The target is a DUF2513 domain-containing protein from Adlercreutzia equolifaciens.

Target sequence: MARLRTAETGRTSIMGAASSMRRDMDLVRRILIAMEESDDGVVDGEALVSDAHDLRSVAYHFAIMQQAGFLTAMVGDTVTGEVQSAFADGLTWQGQDFLASIRSDKVWAKIKLALRKSIGSASWETIRSVGVKLGTAALEAQLGI

Starting minibinder: GLTKQEKILAIIILKAIKAGELLYLKNYPPENQKRIRYVEKYLSPDPSDEEAILILEVYKALQ

In silico complex, binder last:
Amino acid sequence: MARLRTAETGRTSIMGAASSMRRDMDLVRRILIAMEESDDGVVDGEALVSDAHDLRSVAYHFAIMQQAGFLTAMVGDTVTGEVQSAFADGLTWQGQDFLASIRSDKVWAKIKLALRKSIGSASWETIRSVGVKLGTAALEAQLGI
Amino acid sequence: GLTKQEKILAIIILKAIKAGELLYLKNYPPENQKRIRYVEKYLSPDPSDEEAILILEVYKALQ
């Protein structure tokens, strides 16, 4: 039996199934870039669906990123936990700062090489710190210092 | 006018109505049934502010 459940900031219907979901940092980065580039700061989760990520996966990423303080989101789901709609509706200053550490394509490629398989489980702070260090090193190399 | 969050909520409700997620429609007053069927049949997935107000009023009446 399915019912309309109103979305509330910070709530996700997928908490009971979270053990099968994995954080994908490429998607995290895509979400933040999409929000930064959005005129009204809103990103429809459907626009982020791909072969690798269905709407349930996108909503999961919104939820863990909201828990980290990077964004706010609104999710519409059924009583059985099926995600019907998901929107990221606000990019926080913490999300902007985190994005700054990983935004450059060259820096991002280096972060992924440095962390390899650990990138999915590394703390947000570890990723940010590595990004800042690699970004600083890249700038110094470009400037010849 | 409507807040960004109100517009998003209206879209979420609209998608639920079009997906048939509302239970027991026949148990609601005839006017509410008419409004729900109108929303289901005629509103596009990208509602105007006026359409969003209607969707929110329909939702409020179902609570």

All structures and outcomes here are computed predictions, and none has been confirmed by experiment.

The first candidate makes the swap K4→R in the binder's first helix, and it ranks worse than the starting design, which remains the baseline. K4 hydrogen-bonds to the backbone of target D40 and D89 and rests against target V42. With arginine, the binder cannot be placed reliably. The charge is unchanged, so the site probably suits lysine's compact tip better than arginine's broad one.

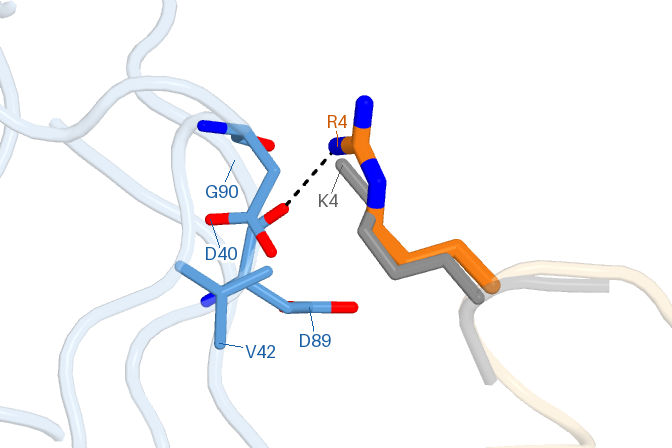
K4→R, with the old side chain in gray, the new one in orange, and target D40, V42, D89 and G90 in blue. Each close-up shows one of several predicted models, with close polar atoms joined by dashes; the description keeps to bonds found in a majority of the models.

With E21→S, in the loop after that helix, the modelled interface improves. Glutamate both touches and hydrogen-bonds to target Q84, while serine keeps just the hydrogen bond. Shedding a negative charge near an acidic stretch of the target may help. This candidate becomes the baseline.

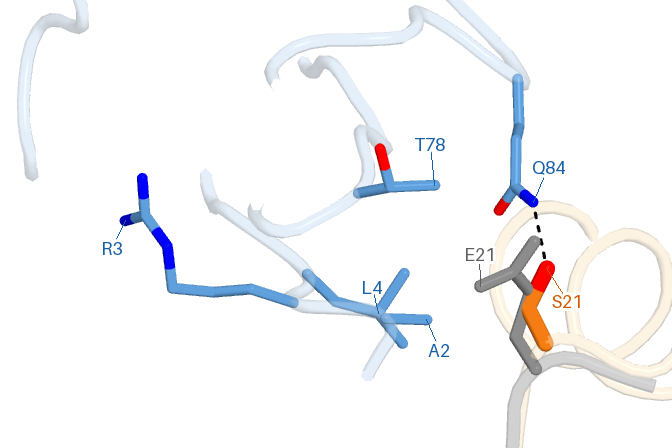
E21→S with target A2, R3, L4, T78 and Q84.

K4→Y/S21→N is predicted to bind far more weakly and is dropped. No dependable binding arrangement emerges to replace the one in which K4 bonds to the target backbone and S21 to target Q84. Given the arginine result, losing lysine is a plausible cause, but the two swaps are not separated.

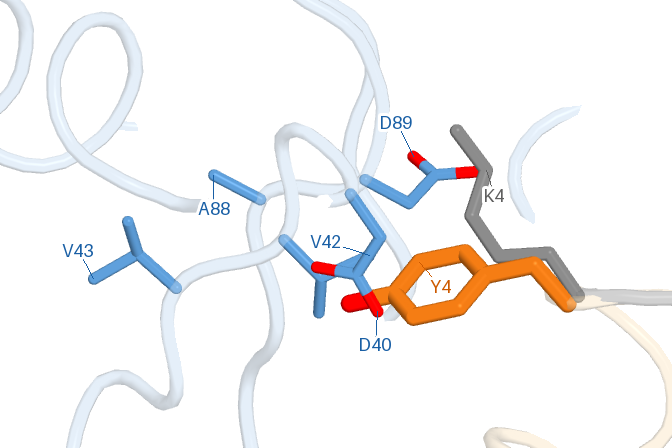
K4→Y overlaid on the earlier pose, among target D40, V42, V43, A88 and D89.

Next comes I8→T/I13→Y/Y59→L, which ranks far worse. In the baseline, I8 on the first helix nestles among target V42, M74 and F87, while I13 and the third helix's Y59 touch target L4. The candidate's placement is uncertain. A small, polar threonine would seem a poor fit for I8's hydrophobic surroundings, though any of the swaps could contribute.

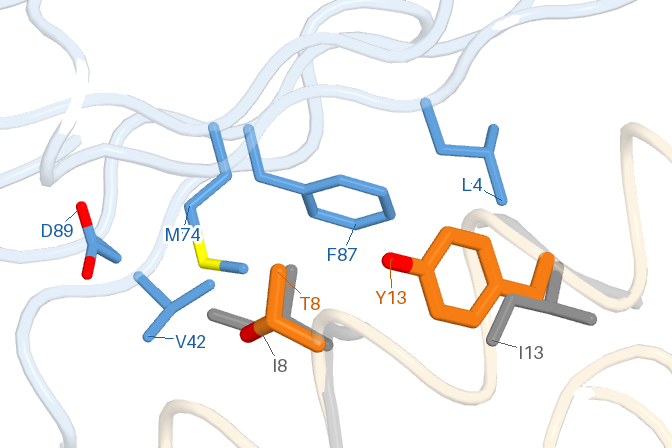
I8→T/I13→Y overlaid on the earlier pose, with target L4, V42, M74, F87 and D89.

Predicted affinity is much lower after P47→M. This loop proline has no lasting contact with the target, yet the methionine version cannot be positioned with confidence. Contacts do not explain the loss; proline's rigidity may help the binder hold its shape.

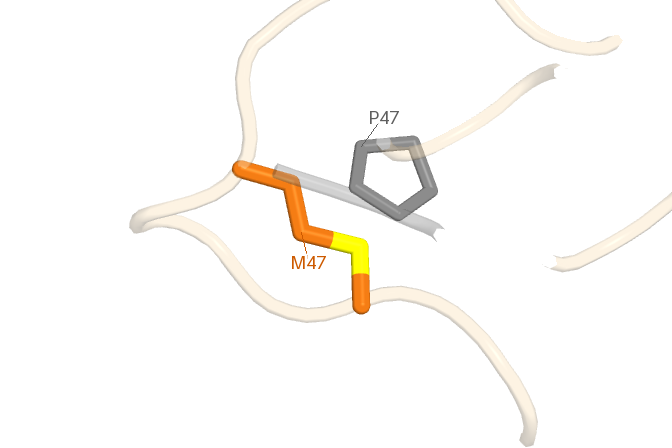
P47→M overlaid on the earlier pose, with no target residue near enough to draw.

Back in the first helix, I12→T is expected to reduce affinity sharply. Isoleucine lies against target L4, M74 and F87, whereas threonine leaves the binding arrangement in doubt. Both side chains branch at the same carbon, which suggests that hydrophobic bulk is what matters here. The baseline still carries only E21→S.

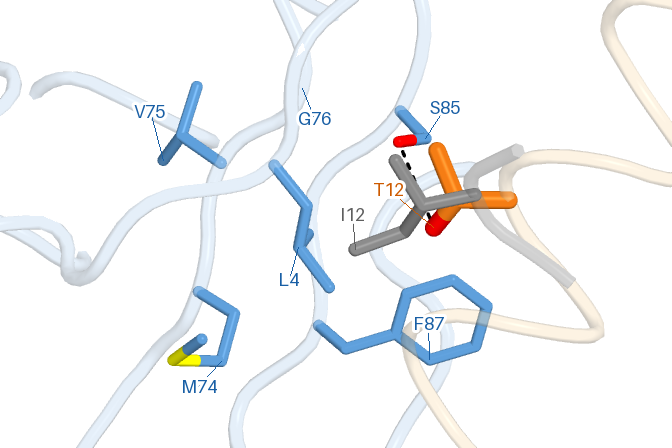
I12→T with target L4, M74, G76, S85 and F87.

The loop swaps S21→K/L22→K/Y24→S rank far better, and all are carried forward. The binder shifts on the target. Where S21 bonded to target Q84, K21 lies along target T78 and forms a salt bridge with target E82. Positions 22 and 24 previously had no steady partners. Now K22 and S24 make backbone-to-backbone hydrogen bonds with target V79 and D77, respectively, and both touch V79.

Elsewhere, binder L23 meets target G76, binder Y28 bonds to the backbone of target V75, and binder Y59 leaves target L4. The loop appears to have settled along a target strand and the loop that follows it. Backbone bonds need no particular side chain, so the swaps may act partly through loop shape, and none can take the credit alone.

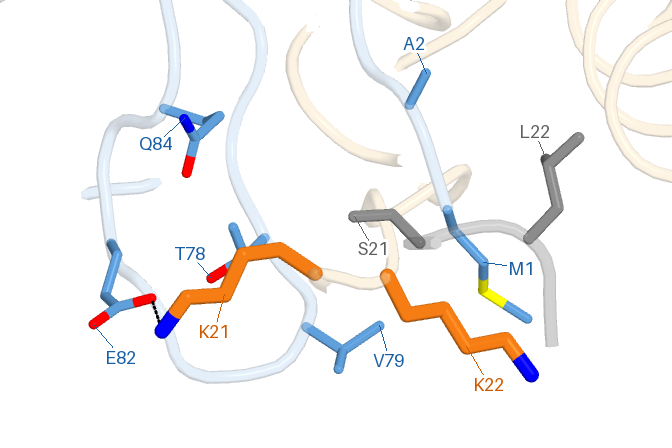
S21→K/L22→K with target M1, A2, T78, V79, E82 and Q84.

With L25→I, the modelled interface deteriorates greatly. Neither side chain steadily touches the target, but the binder shifts again. Its K21 loses the salt bridge to target E82, its K22 lets go of target V79, and its Y59 returns to target L4. Isoleucine branches closer to the backbone and may disfavor the loop shape those lost contacts need. Leucine stays.

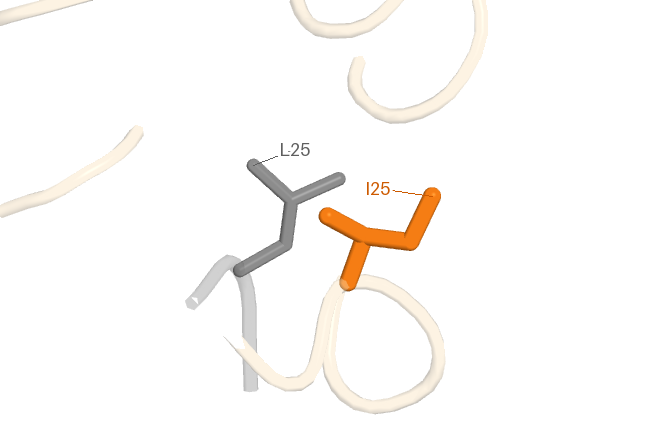
L25→I, with the old binder overlaid on the new pose and no target residue in drawing range.

P29→S/V58→K is predicted to bind more tightly and becomes the baseline. Position 29 is in a loop and position 58 in the third helix, and neither engages the target consistently before or after. The contacts offer no explanation, although a more relaxed loop or extra positive charge could play a part.

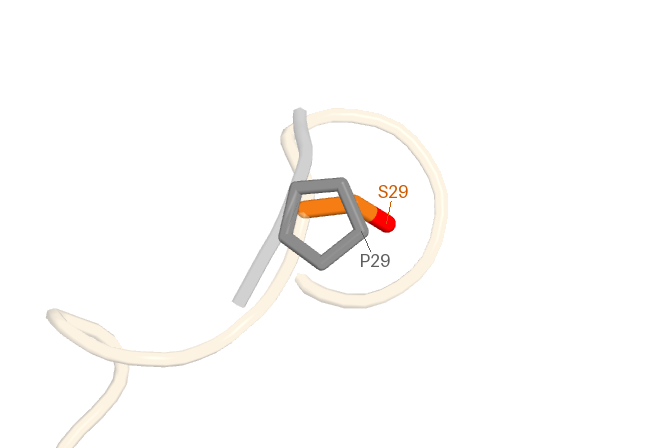
P29→S, with no target residue close enough to show.

For I12→L/K21→M, predicted affinity is lower, so the baseline stands. L12 keeps isoleucine's partners, target M74 and F87, and also reaches target G76 and S85. M21 still touches target T78 and E82 but, being neutral, cannot form the salt bridge. That loss may be responsible, or leucine may fit less well despite its wider reach.

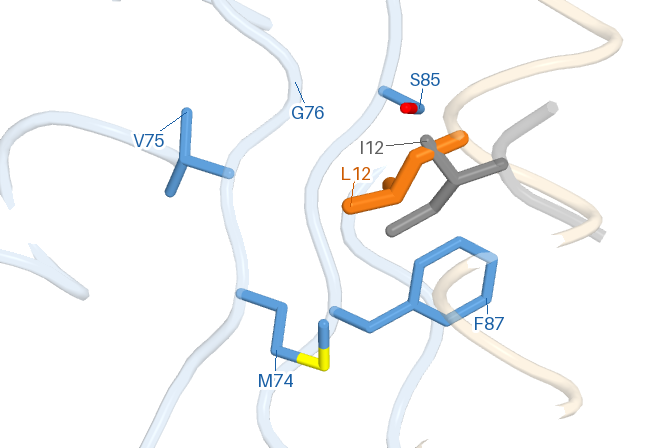
I12→L with target M74, V75, G76, S85 and F87.

I11→K, in the first helix, ranks about level with the baseline and is not kept. Both residues lean on target F87, presumably because lysine's hydrocarbon stem can stand in for isoleucine while its charge stays in water.

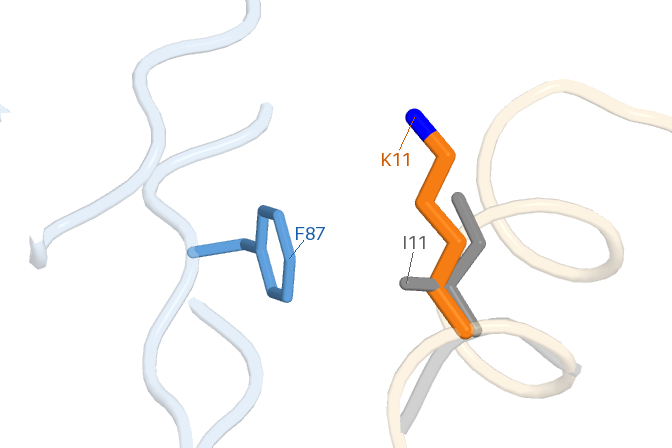
I11→K beside target F87.

The combination I11→K/D46→K leaves predicted affinity essentially unchanged. K11 again touches target F87, and loop position 46 has no steady target partner with either charge. Simply making the binder more positive does not seem to be enough, and neither swap is adopted.

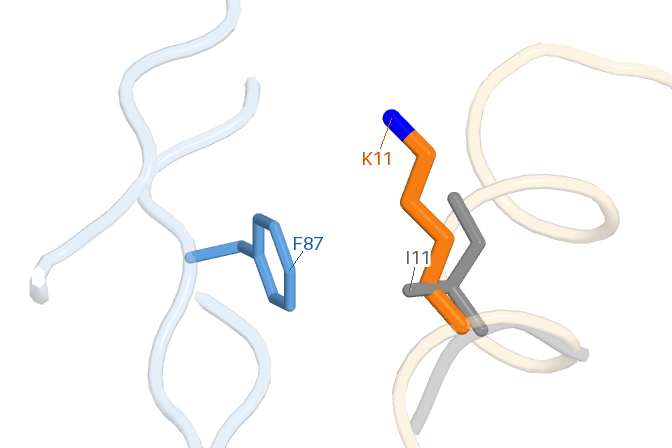
I11→K from the paired swap, beside target F87.

K41→E/L43→G, in the second helix and the loop after it, ranks much worse and is set aside. Neither position holds a target contact in either version, although binder S24 loses its nonpolar contact with target V79. That seems too little to explain so large a drop. The charge reversal or the flexible glycine may unsettle the binder's own fold.

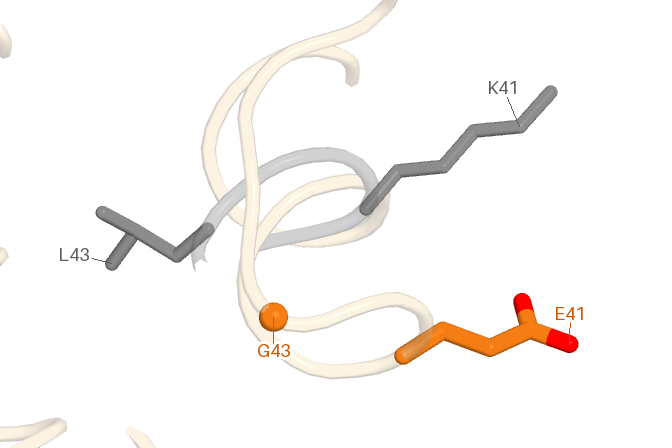
K41→E/L43→G, with the old binder overlaid on the new pose and no target residue near enough to draw.

After S24→D, the modelled interface is about as good as before. Aspartate keeps the backbone bond to target D77 and the contact with target V79, as one might expect of a position that works mainly through its backbone. Binder A19 gains a contact with target Q84 and binder N27 a hydrogen bond to D77, while binder K15 loses its salt bridge to target D44. These changes may offset one another, and serine is retained.

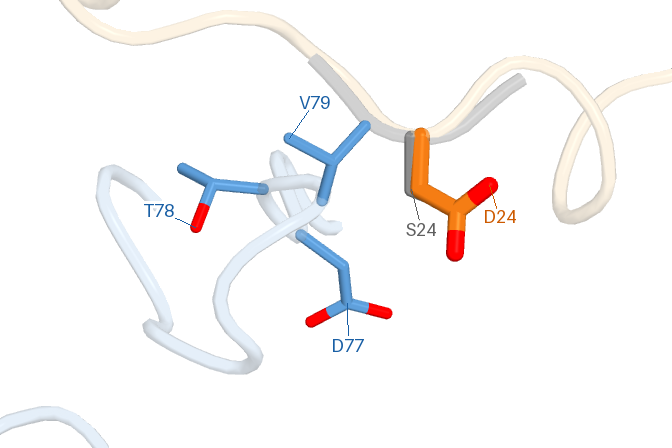
S24→D with target D77, T78 and V79.

K15→L/Y28→F is expected to enhance affinity, and both swaps enter the baseline. In the first helix, position 15 trades its salt bridge with target D44 for a hydrophobic contact with target F87. In the loop, position 28 gives up its hydrogen bond to the backbone of target V75 and settles against target M74. Covering more of this nonpolar patch plausibly outweighs polar bonds that must compete with water, though each swap's share is unknown.

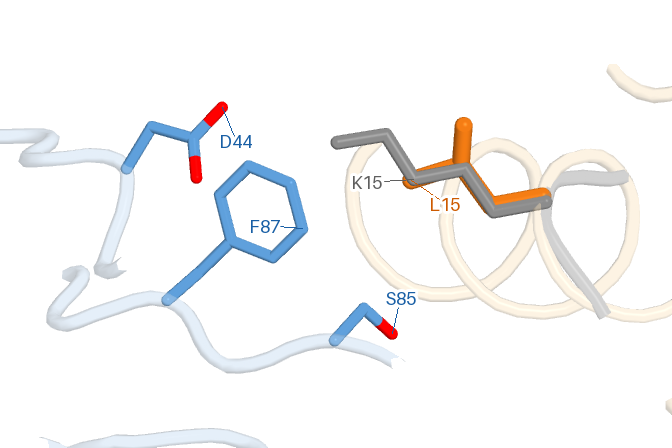
K15→L with target D44, S85 and F87.

Q5→F/K21→Y is predicted to bind much more weakly and is discarded. In the baseline, Q5 on the first helix hydrogen-bonds to target D89, and K21 pairs with target E82. Phenylalanine cannot supply that hydrogen bond, nor tyrosine that charge. Either loss could explain why the candidate finds no reliable placement.

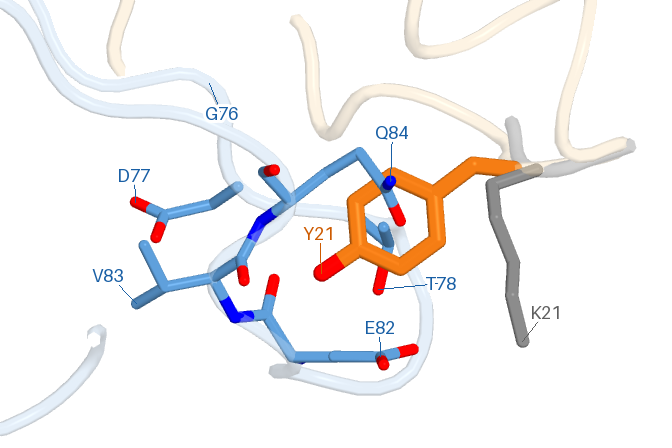
K21→Y overlaid on the earlier pose, with target G76, D77, T78, E82 and Q84.

The best design overall is the baseline reached with K15→L/Y28→F. Relative to the start, it carries K15→L/E21→K/L22→K/Y24→S/Y28→F/P29→S/V58→K and ranks far better, and its interface is predicted with confidence.

Final sequence: GLTKQEKILAIIILLAIKAGKKLSLKNFSPENQKRIRYVEKYLSPDPSDEEAILILEKYKALQ

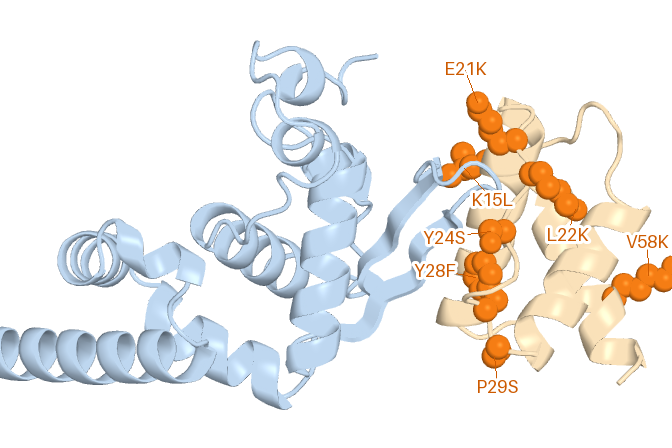
The whole final complex, with the target in pale blue, the binder in pale orange and the side chains that differ from the start as orange spheres.

Against this target, the predictions favor a helix that lays hydrophobic side chains over target M74 and F87 and nearby V42. Binder I8 and I12 form the center, with L9, L15 and the loop's F28 around them, while position 11 accepts isoleucine or lysine. Beside this patch, the favored design keeps K4 for bonding to the backbone of target D40 and D89, and Q5 for a hydrogen bond to D89.

They also favor a binder loop whose backbone, at positions 22 and 24, pairs with target V79 and D77, with a lysine at 21 facing target E82. Serine and aspartate serve about equally at 24. The single swaps to avoid are arginine at 4, threonine at 12, isoleucine at 25 and methionine at 47. Aromatics at 4, 5 or 21, methionine at 21, threonine at 8 and K41→E/L43→G are suspect too, although they appear only in combinations. Binder residues such as L25 and P47 deserve care even without steady target contacts, probably because they hold the binding surface in shape.